Substitutions in a nanobody against the bacterial phosphohistidine phosphatase SixA

The nanobody covers a surface of SixA made up of two helical stretches, the loops that follow them, and a neighboring region where the N-terminus lies beside a turn between strands. The structures and the effects on binding described here all come from computation, and none has been tested by experiment.

Target sequence: MELFLVQHGDARPEQEDPTRPLSERGWKDVERVAHAAARLDLRMDAIMHSGKLRARQTAEILARELRPARGCRDLTGLSPNDDPAIIGDMIAKGDKRPTMFVGHMPHLSRLASTLLVGDAGKELIAFRMGAIVHLEGDHSGWRLKWILTPELVP

Starting nanobody sequence: EVQLVESGGGLVQPGGSLRLSCAASGFIIGFVVMAWFRQAPGKEREGVSGIIPRIGRTYYADSVKGRFTISSDNAKNTVYLQMNSLRPEDTAVYYCARQVVGRAADLLQGKMDYWGKGTLVTVSS

Numbering is sequential along each chain and follows no antibody scheme. In the starting model, binder CDR1 lies against target M1, I91, A92, G94 and the turn spanning D138 to W142. CDR2 reaches target V117, G118, G141 and W142, while CDR3 meets the helix bearing target P84 to D89, along with target T114 and A120. Each step is made on, and compared with, the best design so far, called the parent.

1. Within the binder, the F31->W + V100->A change is predicted to decrease affinity for the target sharply. In the parent, F31 of CDR1 sits in a pocket lined by target M1, I91, A92, D138, G141 and W142, and V100 of CDR3 rests on target A85, G88 and D89. The variant cannot be placed reliably on SixA. A larger ring may suit the pocket less well, and alanine would cover less of the helix, but the two effects cannot be separated. The starting design remains the parent.

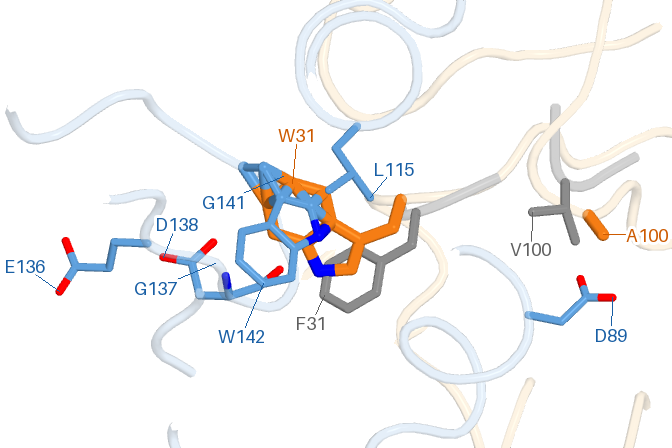
Binder F31->W + V100->A, with old side chains in gray, new ones in orange, and target residues including D89, L115, D138, G141 and W142 in blue. Throughout, dashed lines are the polar contacts of just the one model drawn; the text follows the consensus of the predictions, so the two can differ.

2. The G26->D + G30->H variant shows greatly reduced predicted binding. Both CDR1 glycines lie at the rim of the interface, G26 grazing target K93 and G30 grazing target H139, S140 and G141. Although aspartate could in principle pair with the lysine, no dependable binding mode emerges. Glycine takes little room and permits unusual backbone angles, so either substitution might distort the loop. Neither is kept.

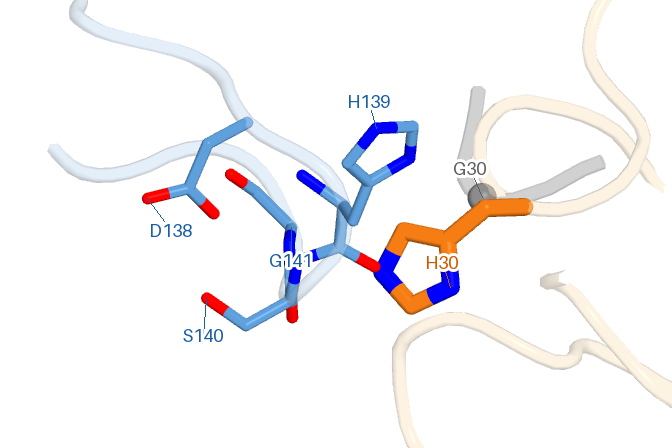
Binder G30->H beside target D138, H139, S140 and G141.

3. With I28->W, the binder is expected to bind much less tightly. In CDR1, I28 fits against target M1, G94 and H139, and its backbone forms a hydrogen bond with the backbone of target A92. With tryptophan, the position of the binder becomes uncertain. The broad, rigid indole plausibly cannot reproduce the fit of a branched aliphatic side chain while the two backbones stay close. The parent retains I28.

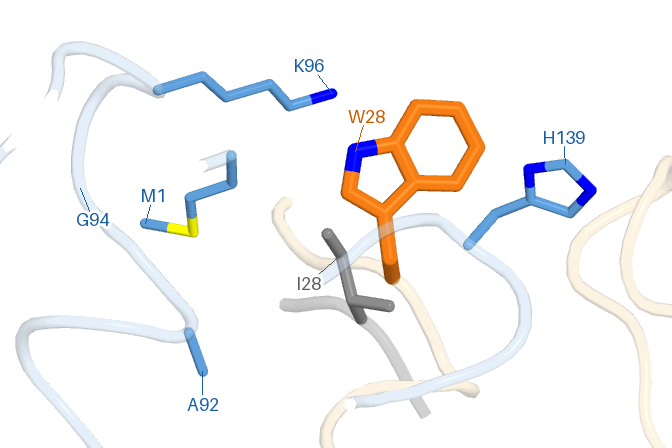
Binder I28->W with target M1, A92, G94, K96 and H139.

4. The G30->T substitution decreases the binder's computed affinity. Where the CDR1 glycine only skims the target turn, threonine presses against target H139 and S140 and hydrogen-bonds to the H139 backbone. Binder V33 also gains contact with target G118. However, binder I28, F31 and I55 lose their contacts with target H139, D138 and V117, respectively. The added side chain appears to shift the binder, so that a local gain costs packing elsewhere. G30 stays.

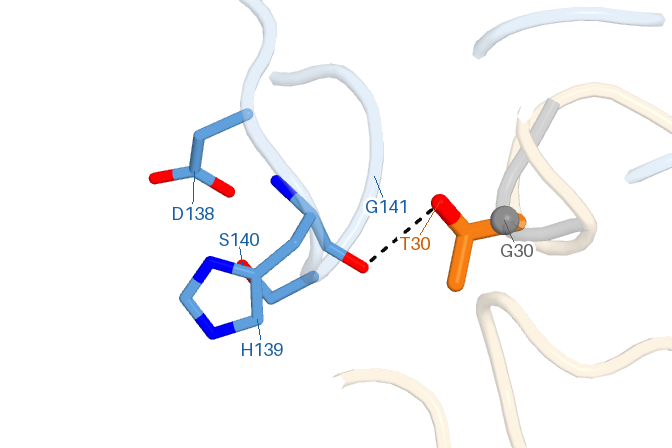
Binder G30->T next to target D138, H139, S140 and G141.

5. The I28->F variant shows much weaker binding in the prediction. No well-defined complex replaces the parent arrangement, in which this CDR1 isoleucine meets target M1, G94 and H139. Phenylalanine is hydrophobic and smaller than tryptophan, yet it fares similarly, suggesting that shape matters at this site as well as nonpolar character. The substitution is dropped.

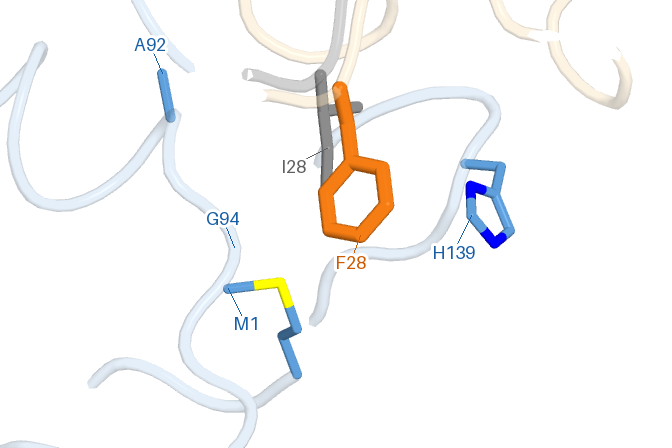
Binder I28->F with target M1, A92, G94 and H139.

6. With F31->L + V32->S, the binder is expected to bind far less tightly. These CDR1 neighbors play different parts in the parent: F31 occupies the pocket around target I91 and W142, whereas V32 only brushes target A92. The variant has no trustworthy placement from which to read new contacts. Leucine may underfill the pocket and the polar serine may unsettle the loop, though their shares in the loss are unknown. The parent is unchanged.

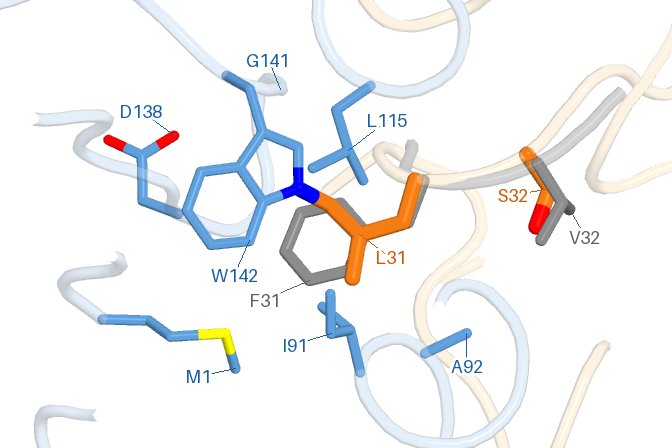
Binder F31->L + V32->S among target residues including M1, I91, A92, G141 and W142.

7. Within the binder, the Q99->R + D106->E change increases predicted affinity for the target. Neither CDR3 position makes a persistent contact with SixA, before or after substitution. Elsewhere, binder V33 replaces binder I52 against target G118, and binder V100 loses contact with target A85. These shifts do not clearly explain the gain. An added positive charge and a longer acidic side chain might alter the conformation of CDR3, but neither can be credited individually. Both are carried forward in the new parent.

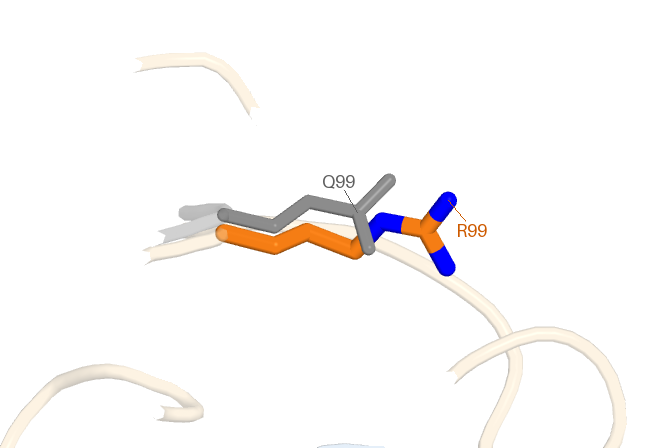
Binder Q99->R, with no target residue near enough to be drawn.

8. The I28->G variant shows strongly reduced modeled binding. Glycine removes the CDR1 side chain that lies against target M1, G94 and H139, and the complex is no longer predicted with confidence. The added flexibility may also make the backbone hydrogen bond to target A92 harder to maintain. Together with steps 3 and 5, this suggests a preference for an aliphatic side chain of intermediate size. I28 is retained.

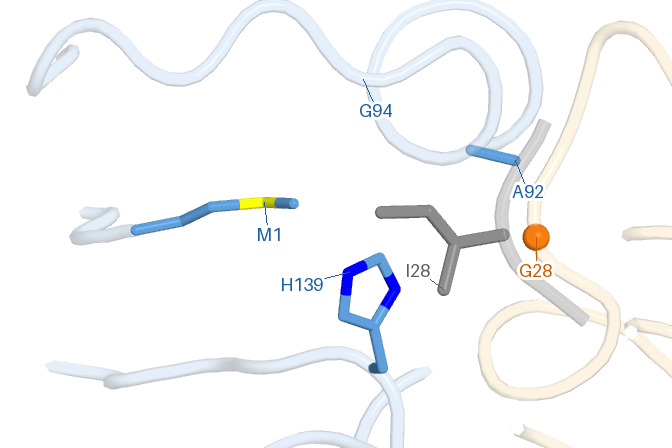
Binder I28->G near target M1, A92, G94 and H139.

9. With F31->A + A104->R, binding is expected to be much weaker. Alanine removes the CDR1 ring from the pocket around target I91 and W142. In the parent's CDR3, A104 lies against target D119 and hydrogen-bonds to it through the binder backbone. Arginine would complement that aspartate in charge, but the variant yields no reliable complex in which to see such a pair. An emptied pocket is a plausible cause, and the bulk of arginine may contribute. Both substitutions are discarded.

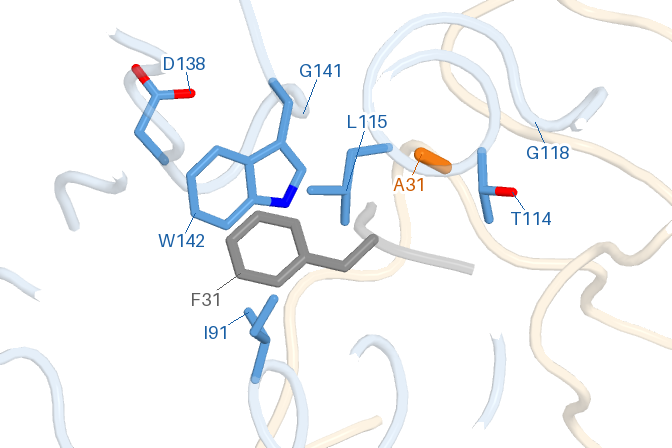
Binder F31->A with target residues including I91, L115, D138, G141 and W142.

10. The V100->Y substitution greatly decreases the binder's predicted affinity. In the parent, this CDR3 valine lies on the helix at target G88 and D89, close to the salt bridge between binder R98 and target D89. With tyrosine, the binding mode is unresolved. A glycine on a helix face lets a partner approach closely, and a long aromatic side chain probably needs more room than that approach leaves. V100 is kept.

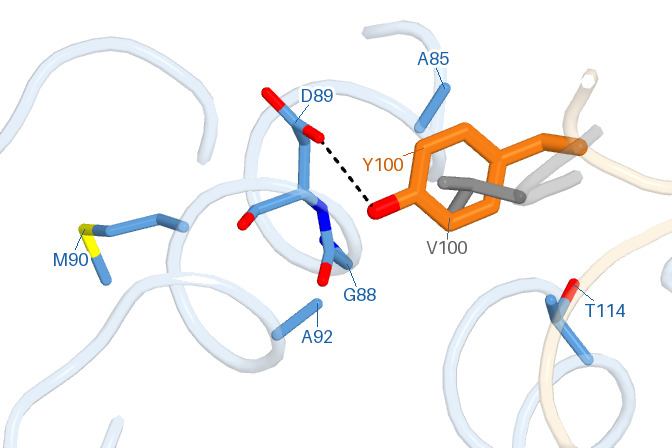
Binder V100->Y with target A85, G88, D89, M90, A92 and T114.

11. The G26->E + V101->I variant shows reduced predicted binding. In CDR1, glutamate only grazes target K93, as glycine does, and forms no salt bridge. In CDR3, isoleucine meets the same target residues as valine, namely P84, A85 and T114. Binder I52 regains contact with target G118. The contacts offer no clear reason for the decline, although neither larger side chain finds a new partner. The parent stands.

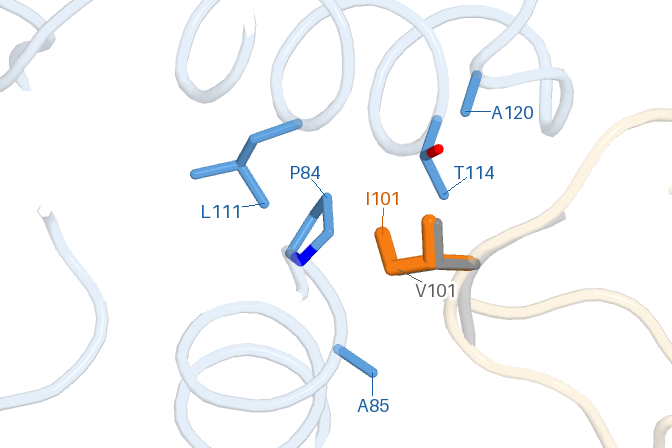
Binder V101->I with target P84, A85, L111, T114 and A120.

12. With V33->N, the binder is expected to bind much more tightly. The CDR1 valine makes a simple packing contact with target G118, whereas asparagine forms a hydrogen bond to that residue's backbone. A loop glycine offers little nonpolar surface but leaves its polar main chain accessible, so a short amide is likely the better chemical match. Because the substitution is made alone, the gain can be assigned to it. This variant becomes the parent.

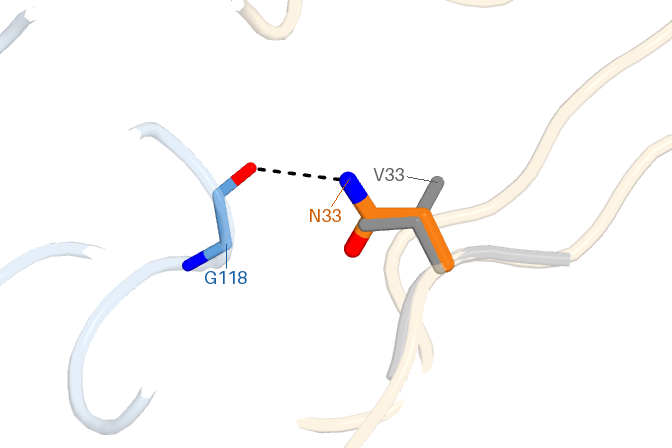
Binder V33->N beside target G118.

13. Within the binder, the F31->L change decreases computed affinity for the target. Leucine in this CDR1 position still touches target A92 and G141 but no longer reaches target M1, I91, D138 or W142. Binder I28 also loses target M1, while binder R54 gains contact with target G118. Tested here without the accompanying substitution of step 6, and on a different parent, leucine appears too small to span the pocket as the phenyl ring does. F31 is retained.

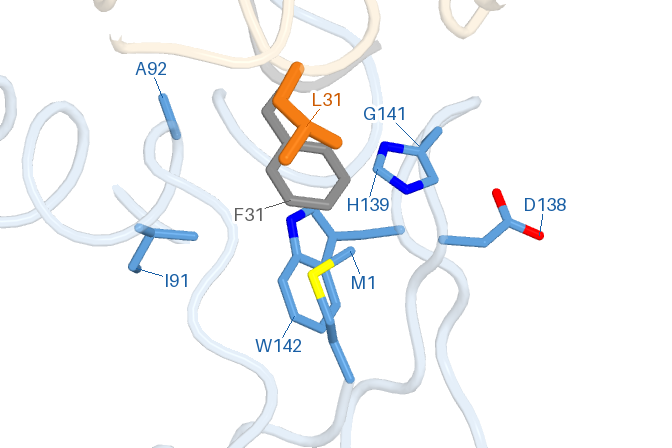
Binder F31->L among target residues including M1, I91, A92, D138, G141 and W142.

14. The G26->A + G102->Y variant shows a large reduction in predicted binding. Alanine in CDR1 remains in only marginal contact with target K93. Tyrosine in CDR3 preserves the glycine's main-chain hydrogen bond to target A120 and adds packing against target G118 and D119. However, binder A104 no longer rests on target D119, and binder D113 comes close to target D89, bringing negative charges together. The ring may rearrange CDR3 unfavorably, although an effect of the alanine cannot be excluded. Neither substitution is carried forward.

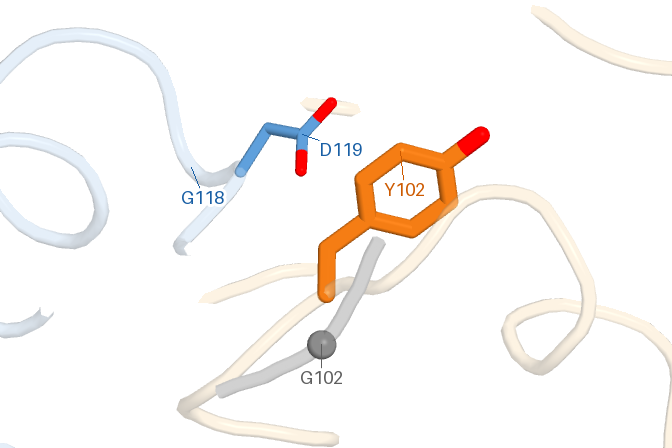
Binder G102->Y beside target G118 and D119.

15. With F27->V + F31->W, the binder is expected to bind far less tightly. Both positions are in CDR1. Valine keeps the contact that F27 makes with target A92. Tryptophan retains all the pocket partners of F31, reaches target G137 as well, and hydrogen-bonds to the backbone of target D138. Meanwhile, binder I28 loses target M1 and G94. The larger ring may be accommodated at the expense of I28, but the smaller side chain at binder position 27 could also be responsible. The parent is kept.

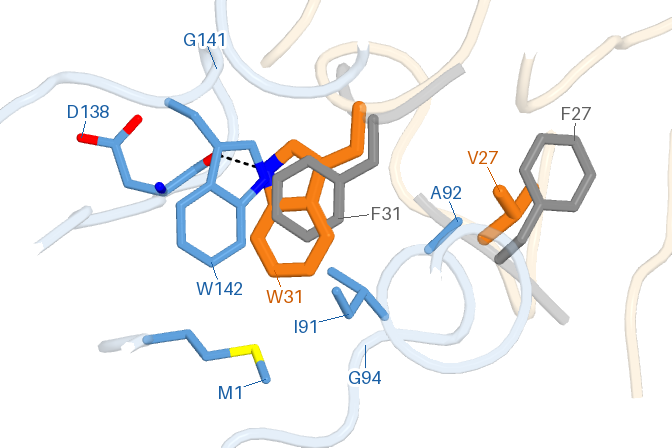
Binder F27->V + F31->W with target M1, I91, A92, G94, D138, G141 and W142.

16. The R54->Y substitution sharply decreases the binder's predicted affinity. In the current parent, this CDR2 arginine has different partners than at the start: it lies along target L116 and V117 and hydrogen-bonds to the backbone of target T114. Tyrosine instead contacts target S140, G141 and W142, bonding to the W142 backbone. Binder I52 and V100 regain target G118 and A85, respectively. These contacts seem not to compensate for a long, flexible donor at the end of the target helix, where free carbonyls can favor a positive charge. R54 stays.

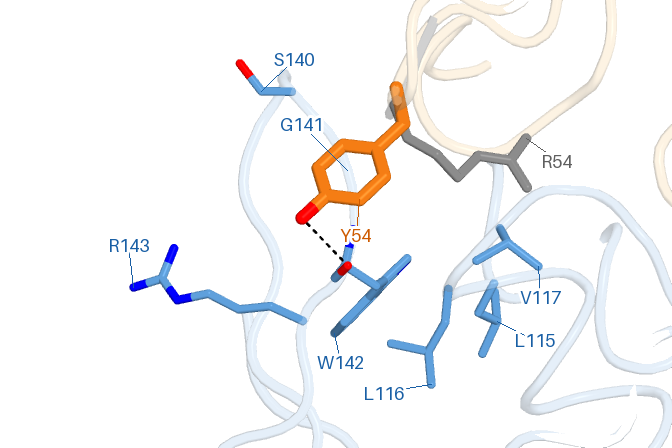
Binder R54->Y with target residues including L116, V117, S140, G141 and W142.

The best design overall is that of step 12, which carries V33->N + Q99->R + D106->E. Its interface is modeled with confidence, and it is predicted to bind much more tightly than the starting nanobody.

Final nanobody sequence: EVQLVESGGGLVQPGGSLRLSCAASGFIIGFVNMAWFRQAPGKEREGVSGIIPRIGRTYYADSVKGRFTISSDNAKNTVYLQMNSLRPEDTAVYYCARRVVGRAAELLQGKMDYWGKGTLVTVSS

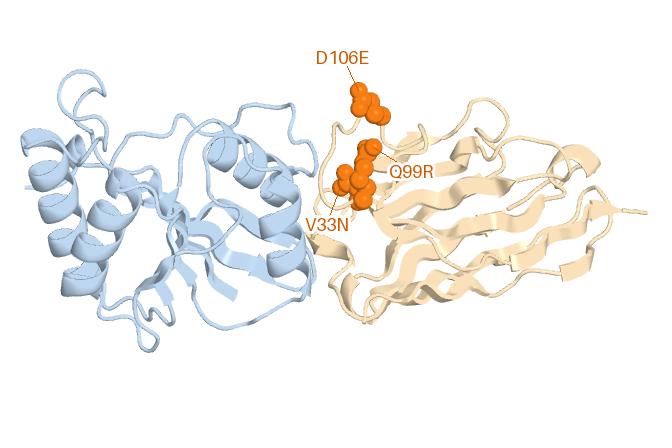
The whole final complex, with the target in pale blue, the binder in pale orange, and the side chains that differ from the start as orange spheres.

For this surface of SixA, the predictions favor closely fitted hydrophobic side chains combined with hydrogen bonds to exposed target backbone. In CDR1, that means isoleucine at position 28 against target M1, G94 and H139, phenylalanine at 31 in the pocket around target I91 and W142, and asparagine at 33 for the backbone of target G118. In CDR2, arginine is preferred to tyrosine at 54. CDR3 keeps compact valines at 100 and 101 against the target helices, and main-chain hydrogen bonds from G102 and A104 to target A120 and D119. Binder R98, never varied, pairs with target D89, while binder R99 and E106 are favored together despite making no steady contact.

The predictions disfavor aromatic residues or glycine at binder position 28, threonine in place of G30, leucine at 31 and tyrosine at 100. Tryptophan or alanine at binder position 31 and replacements of binder G26, G102 and A104 also fare poorly, although they are tested only in pairs. New contacts made by a larger side chain are a poor guide on this target when they displace packing that the binder already has.